User: The target is a bacterial GNAT superfamily N-acetyltransferase: MTELNTRKPDAIPYAISVSDTIESEVEQVILGGLNAYNDNITGTNDRQALTVVVRDPDSKQVLGGAIGRTSLGLLFLDLLYLPTHLRGSGLGSQILEEFEQEGRRRGCVSAVLYTISFQAPDFYARRGWRQFGEIGCNPAGTSRIFMSKNL

The starting design is a 64-residue minibinder: MKKLTEEEAKEKMLELEAEFAEEGFELESAKITEFENGSYALVFIVYDPKTNSRYIEVYPFKLK

Where do they meet?

Model: All structures and binding changes here are computed, not measured. The binder's third strand pairs with a target strand at Val53 and Arg55. Nearby, the target offers hydrophobic side chains (Val52, Val54, Leu86, Leu91, Ile95), polar Ser89 and Gln94, and several charged residues.

User: What happens in the first round, with p.Pro60Leu?

Model: Binder Pro60, on the third strand, rests against target Val54 and Leu91. The mutation ranks worse. The binder shifts pose, with leucine touching target Leu86 instead, so the larger side chain may not fit the original arrangement.

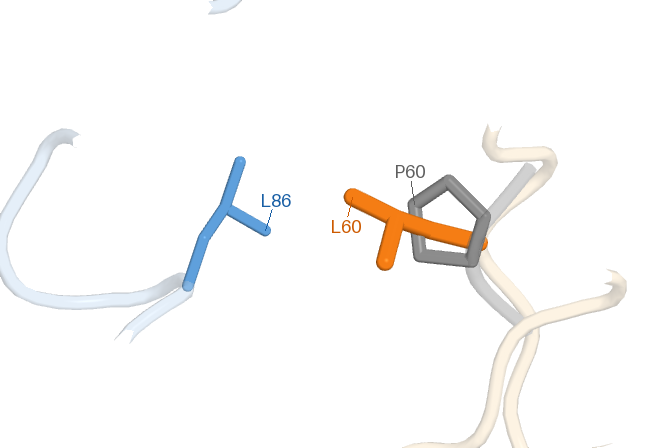
p.Pro60Leu near target Leu86, with the old binder overlaid on the new pose (old side chain gray, new orange, target residues blue). The close-ups each come from a single predicted structure, whose polar contacts are dashed; a bond that most other predictions lack is treated as absent in the text.

User: What about p.Ala41Ser?

Model: Binder Ala41, on the second strand, has no steady target contact. Serine is predicted to boost binding, and this variant becomes the parent sequence. Its hydroxyl hydrogen-bonds to target Gln94, the likely source of the gain.

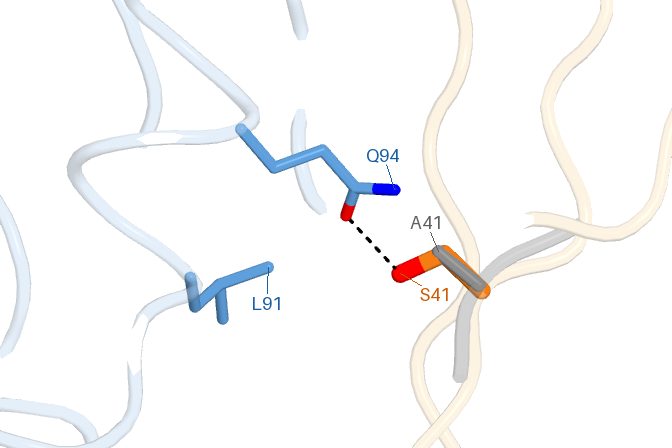
p.Ala41Ser beside target Leu91 and Gln94.

User: And p.Lys2Arg?

Model: Binder Lys2, in a loop, forms a salt bridge with target Asp58. Arginine ranks worse. It keeps that bridge, so the contacts don't explain the drop.

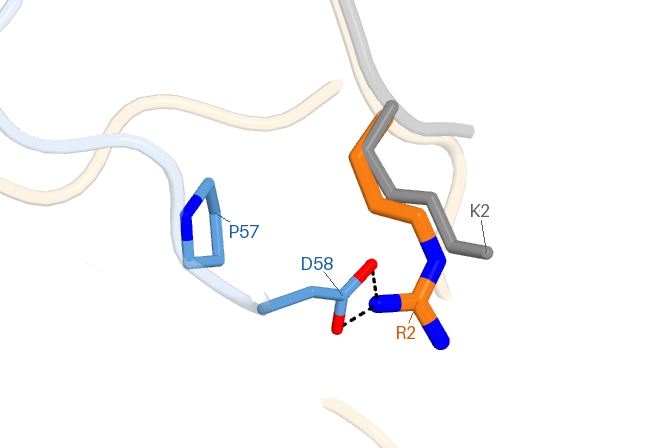
p.Lys2Arg beside target Pro57 and Asp58.

User: How does p.Pro60Leu fare with binder Ser41 present?

Model: The proline again starts against target Val54 and Leu91. Replacing it is predicted to impair binding. Leucine reaches target Leu86 and Leu91 and makes a backbone hydrogen bond with Arg55, but contacts lost elsewhere, with target Lys60 and Ser89, may outweigh that.

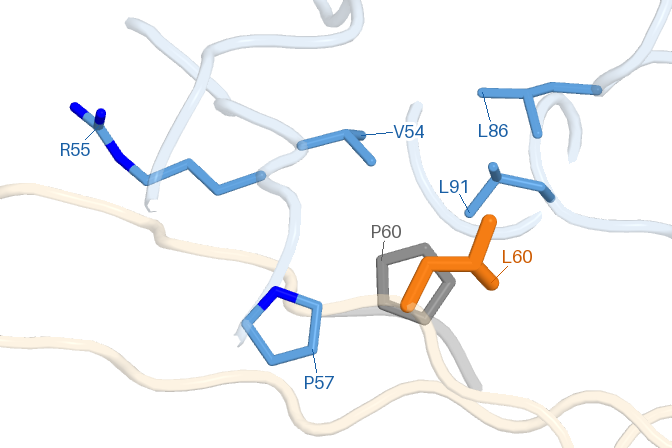
p.Pro60Leu among target Val54, Arg55, Leu86 and Leu91.

User: What does p.Asn37Asp do?

Model: Binder Asn37 sits in a loop without a lasting target partner. Aspartate is predicted to diminish binding. It touches target Ser89 while binder Glu36 lets go of that residue, possibly a poor exchange.

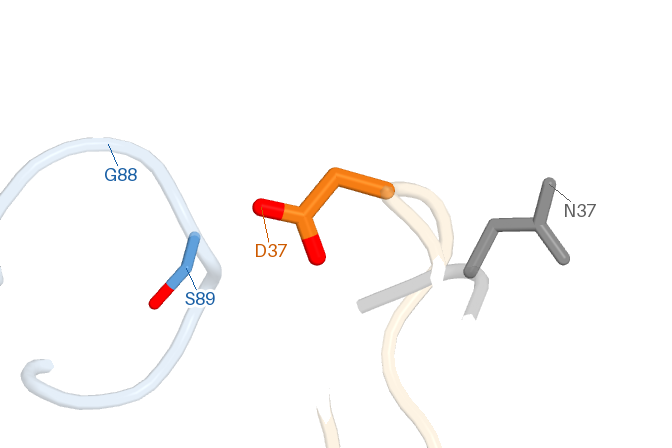
p.Asn37Asp beside target Gly88 and Ser89.

User: And next door, p.Glu36Tyr?

Model: Binder Glu36 lies against target Ser89. This variant ranks worse. Tyrosine touches the same residue, leaving the cause unclear.

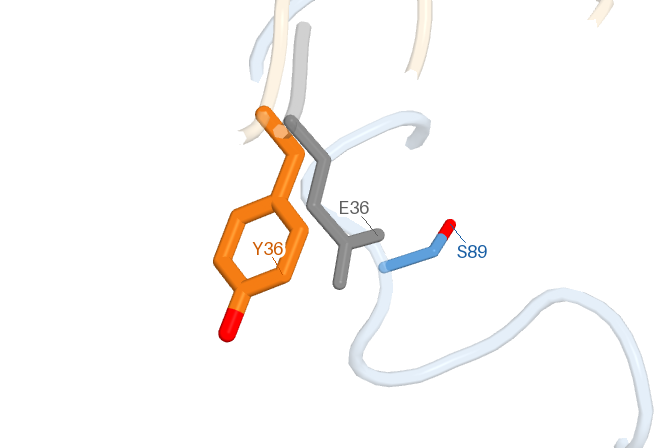
p.Glu36Tyr beside target Ser89.

User: What about p.Glu57Lys?

Model: Binder Glu57, on the third strand, forms a salt bridge with target Arg55. The mutation is predicted to impair binding severely. Lysine puts a positive charge beside that arginine, probably turning attraction into repulsion.

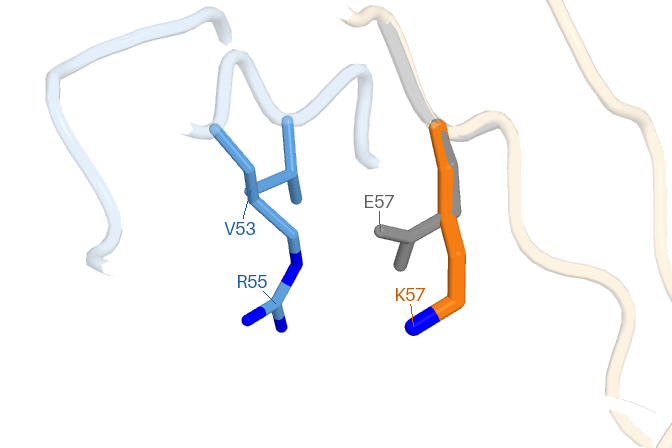
p.Glu57Lys near target Val53 and Arg55.

User: And p.Pro60Lys?

Model: Binder Pro60 contacts target Val54 and Leu91. Lysine ranks far worse. No reliable pose emerges, perhaps because burying a charge among hydrophobic side chains is costly.

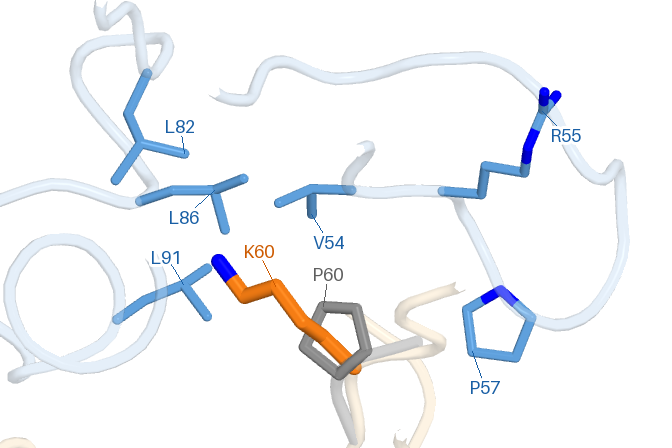
p.Pro60Lys overlaid on the earlier pose, near target Val54, Leu86 and Leu91.

User: What if p.Glu19Lys, p.Lys31Arg, p.Phe35Gln and p.Glu57Ile come together?

Model: Binder Glu19 in the helix, Lys31 on the first strand and Glu57 form salt bridges with target Lys60, Glu98 and Arg55, respectively. Binder Phe35, also on the first strand, covers target Ser89, Gly90, Leu91 and Gln94. The set is predicted to diminish binding sharply. The binder cannot be placed with confidence; removing two acidic partners may contribute, but no mutation can be singled out.

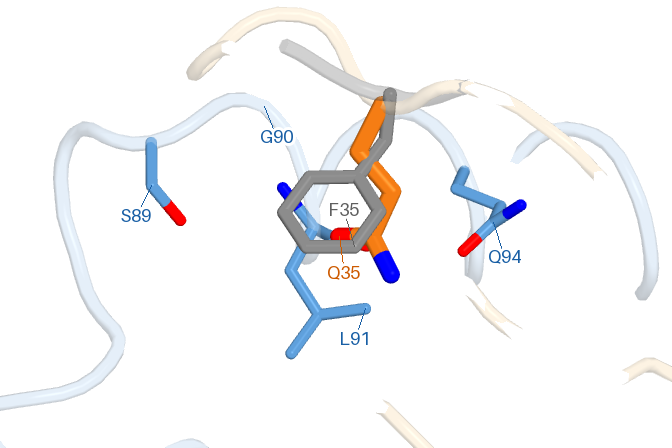
p.Phe35Gln overlaid on the earlier pose, near target Ser89, Gly90, Leu91 and Gln94.

User: How about p.Glu57Met alone?

Model: Binder Glu57 both lies along target Arg55 and pairs with its charge. Methionine ranks far worse. It still touches the arginine, suggesting that contact without the charge is insufficient. Binder Lys12 also loses its hydrogen bond to the backbone of target Pro57.

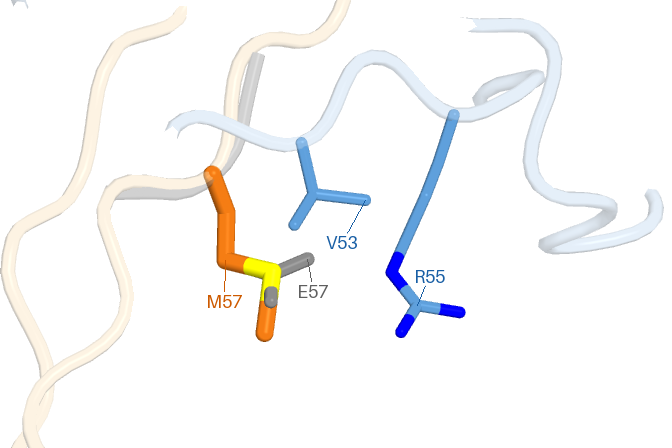
p.Glu57Met near target Val53 and Arg55.

User: And p.Glu57Asp?

Model: This shortens the same partner of target Arg55. Predicted binding is about unchanged, and the parent sequence keeps glutamate. Aspartate preserves the salt bridge, so charge seems to matter more than length.

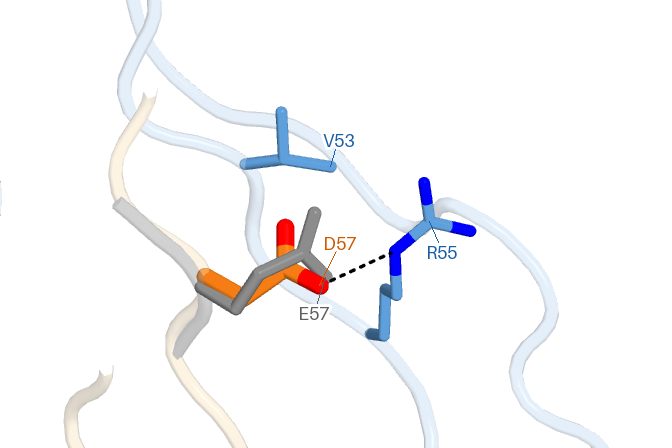
p.Glu57Asp near target Val53 and Arg55.

User: What about p.Lys31Arg, p.Phe35Asn, p.Val46Phe and p.Val58Ile?

Model: Binder Lys31 pairs with target Glu98, binder Phe35 covers the patch around target Gly90, and the second strand's Val46 has no steady contact. Binder Val58, on the pairing strand, touches target Val54. The combination ranks about level and is not kept. Isoleucine adds target Val52, Gln94 and Ile95, arginine retains the bridge, and the new phenylalanine finds no partner. Asparagine touches only target Gly90 and binder Ser41 loses its hydrogen bond, so gains and losses may cancel.

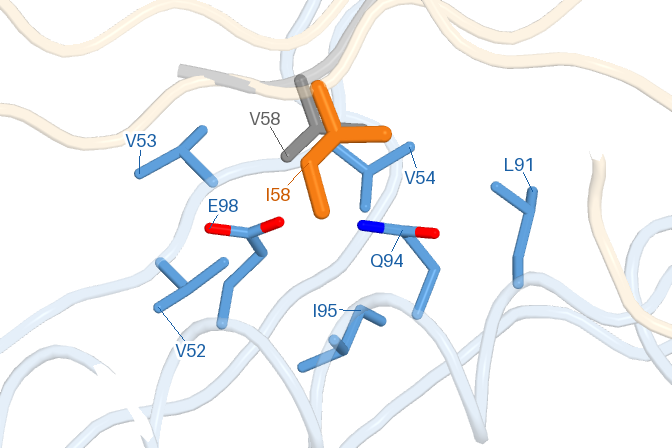
p.Val58Ile among target Val52, Val54, Gln94 and Ile95.

User: And p.Phe35Asn, p.Glu36Asp, p.Tyr59Phe and p.Pro60Gly?

Model: Binder Phe35 and Glu36 both meet target Ser89. On the third strand, Tyr59 touches target Arg55 and Pro57, and the proline touches target Val54 and Leu91. This round ranks far worse. The pose changes, with asparagine hydrogen-bonding to target Ser89, aspartate meeting target Arg87 and phenylalanine keeping only target Pro57. Glycine makes no lasting contact, which may cost the strand an anchor.

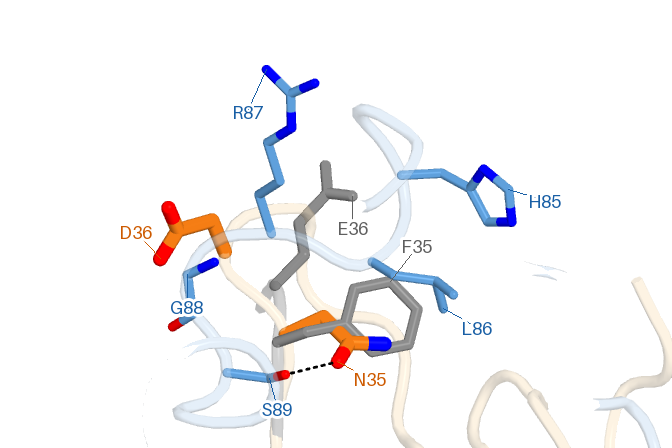
p.Phe35Asn and p.Glu36Asp near target Arg87 and Ser89, with the old binder overlaid on the new pose.

User: What about p.Phe35Asn, p.Asn37Asp, p.Val58Ile and p.Pro60Leu?

Model: Binder Phe35 and Pro60 both touch target Leu91, binder Val58 touches target Val54, and binder Asn37 has no steady partner. Together the mutations are predicted to improve binding, and all four enter the parent sequence. Asparagine hydrogen-bonds to target Gln94, and aspartate meets target Ser89. Isoleucine contacts target Val52, Val54 and Ile95, while leucine reaches target Leu63, Leu86 and Leu91 and bonds to the backbone of Arg55. Binder Arg54 gains a salt bridge with target Glu102, though binder Lys2 loses its own. Both p.Asn37Asp and p.Pro60Leu rank worse alone, so the benefit probably depends on the combination.

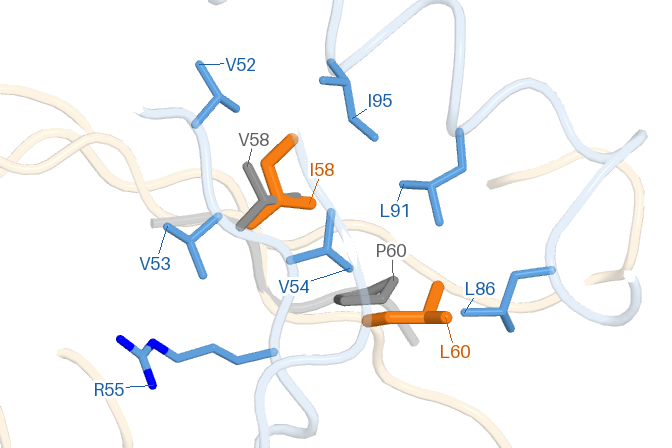
p.Val58Ile and p.Pro60Leu among target Val52, Val54, Leu86, Leu91 and Ile95.

User: How do p.Ser41Tyr, p.Arg54Thr, p.Ile56His and p.Glu57Gly fare?

Model: Binder Ser41 bonds to target Gln94. On the third strand, Arg54 and Glu57 pair with target Glu102 and Arg55, while binder Ile56 touches target Val52 and Glu102. The variant ranks far worse. It has no dependable pose; losing the acid at binder position 57 is a plausible cause, though the other mutations may contribute.

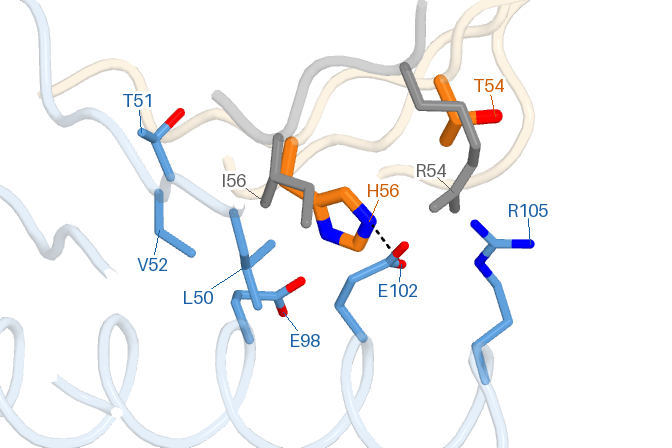
p.Ile56His and p.Arg54Thr near target Val52, Glu102 and Arg105.

User: And p.Asn35Lys?

Model: Binder Asn35 hydrogen-bonds to target Gln94. Lysine is predicted to diminish binding greatly. It only grazes target Ser89 and Gln94, while binder Glu36 and Leu60 lose target Ser89 and Leu63, respectively. The long, charged side chain probably unsettles this corner.

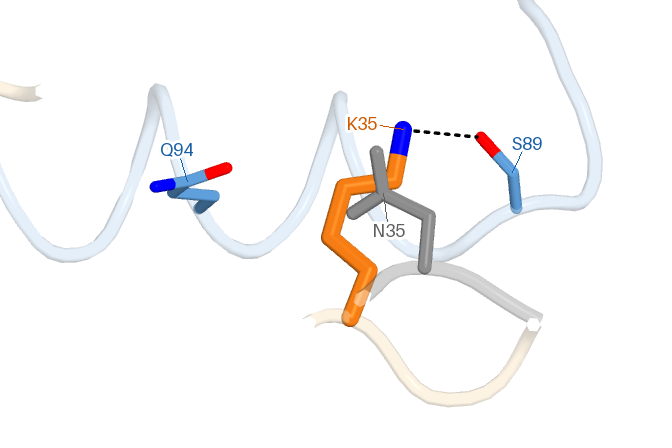
p.Asn35Lys beside target Ser89 and Gln94.

User: What about p.Ser41Asn, p.Arg54Lys, p.Glu57Asp and p.Ile58Met?

Model: Binder Ser41, Arg54 and Glu57 engage target Gln94, Glu102 and Arg55, respectively, and binder Ile58 sits against target Val52, Val54 and Ile95. The set ranks worse. Aspartate and methionine keep their predecessors' partners, but the new asparagine and lysine hardly reach the target, and binder Asn35 loses its hydrogen bond. Those weakened polar contacts may explain the decline.

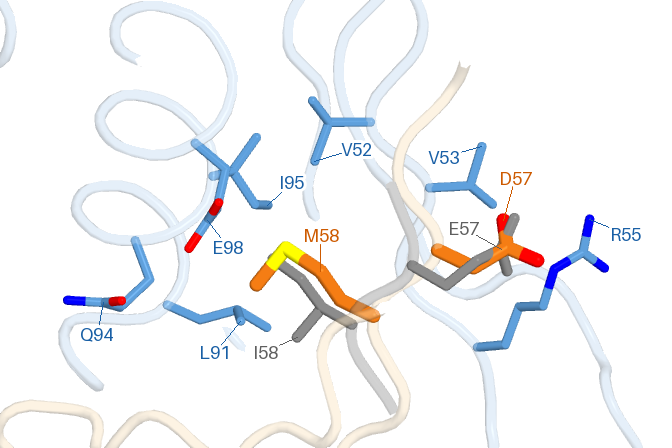
p.Ile58Met and p.Glu57Asp near target Val52, Arg55, Gln94 and Ile95.

User: And p.Ser39Thr, p.Ile45Thr, p.Tyr59Phe and p.Leu60Pro?

Model: Binder Ser39 and Ile45, on the second strand, make little or no contact. Binder Tyr59 touches target Arg55, Pro57 and Lys60, and binder Leu60 meets the target's leucine cluster. The mutations are predicted to impair binding heavily. Phenylalanine keeps tyrosine's partners and the threonines remain peripheral. Proline touches target Val54 and Leu91 but gives up Leu63, Leu86 and the Arg55 backbone bond, a likely contributor, since proline has no amide hydrogen to donate.

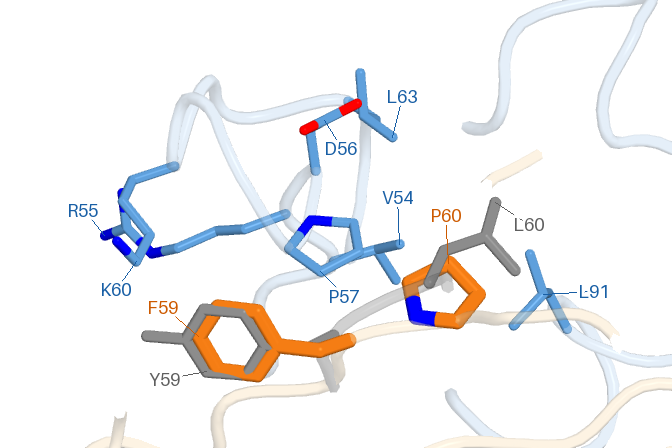
p.Leu60Pro and p.Tyr59Phe near target Val54, Arg55, Pro57 and Leu91.

User: What do p.Asp37Ala, p.Ser41Ile, p.Leu60Tyr and p.Phe61Tyr do?

Model: Binder Asp37, Ser41, Leu60 and Phe61 meet target Ser89, Gln94, the leucine cluster and Pro57, respectively. This variant ranks far worse. Alanine only brushes the target, and binder Tyr61 keeps target Pro57. Binder Tyr60 loses target Leu63 and the backbone bond, and neither binder Ile41 nor Asn35 hydrogen-bonds to target Gln94. These losses probably add up.

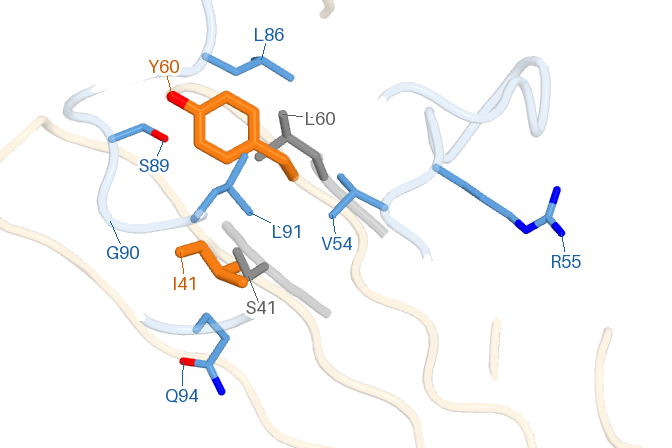
p.Leu60Tyr and p.Ser41Ile near target Leu86, Ser89, Leu91 and Gln94.

User: Which design ranks best overall?

Model: The one carrying p.Phe35Asn, p.Asn37Asp, p.Ala41Ser, p.Val58Ile and p.Pro60Leu ranks far better than the start and has a confidently predicted interface. Its sequence is: MKKLTEEEAKEKMLELEAEFAEEGFELESAKITENEDGSYSLVFIVYDPKTNSRYIEIYLFKLK

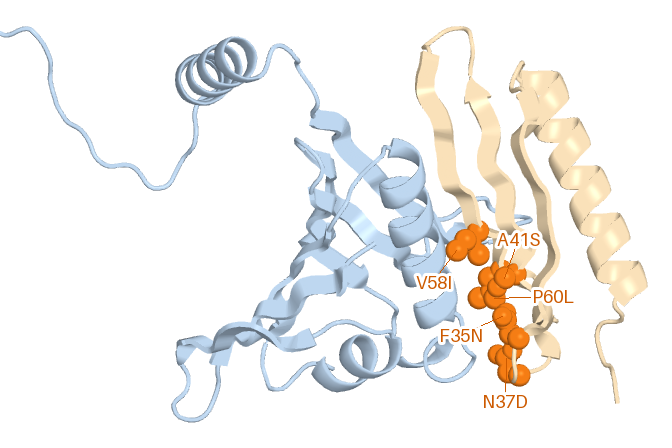
The final complex, with the target pale blue, the binder pale orange and side chains that differ from the start as orange spheres.

User: What does this target want from a binder?

Model: The predictions favor a binder strand whose positions 56, 58 and 60 pair with the backbone of target Val53 and Arg55 and lay hydrophobic side chains against the target. Isoleucine, isoleucine and leucine fill them in the best design, although that leucine is favored only alongside other mutations.

The clearest preference is for glutamate or aspartate at binder position 57, facing target Arg55. Compact polar residues at binder positions 41 and 35 supply hydrogen bonds to target Gln94, with serine at 41 supported by a single mutation. Around the edge, binder Lys12, Glu19, Lys31 and Arg54 complement target Asp58, Lys60, Glu98 and Glu102, though none is tested alone.

The predictions disfavor a neutral or positive residue at binder position 57, lysine at 35 or 60, and combinations that give up the hydrogen bonds to target Gln94 without compensating contacts.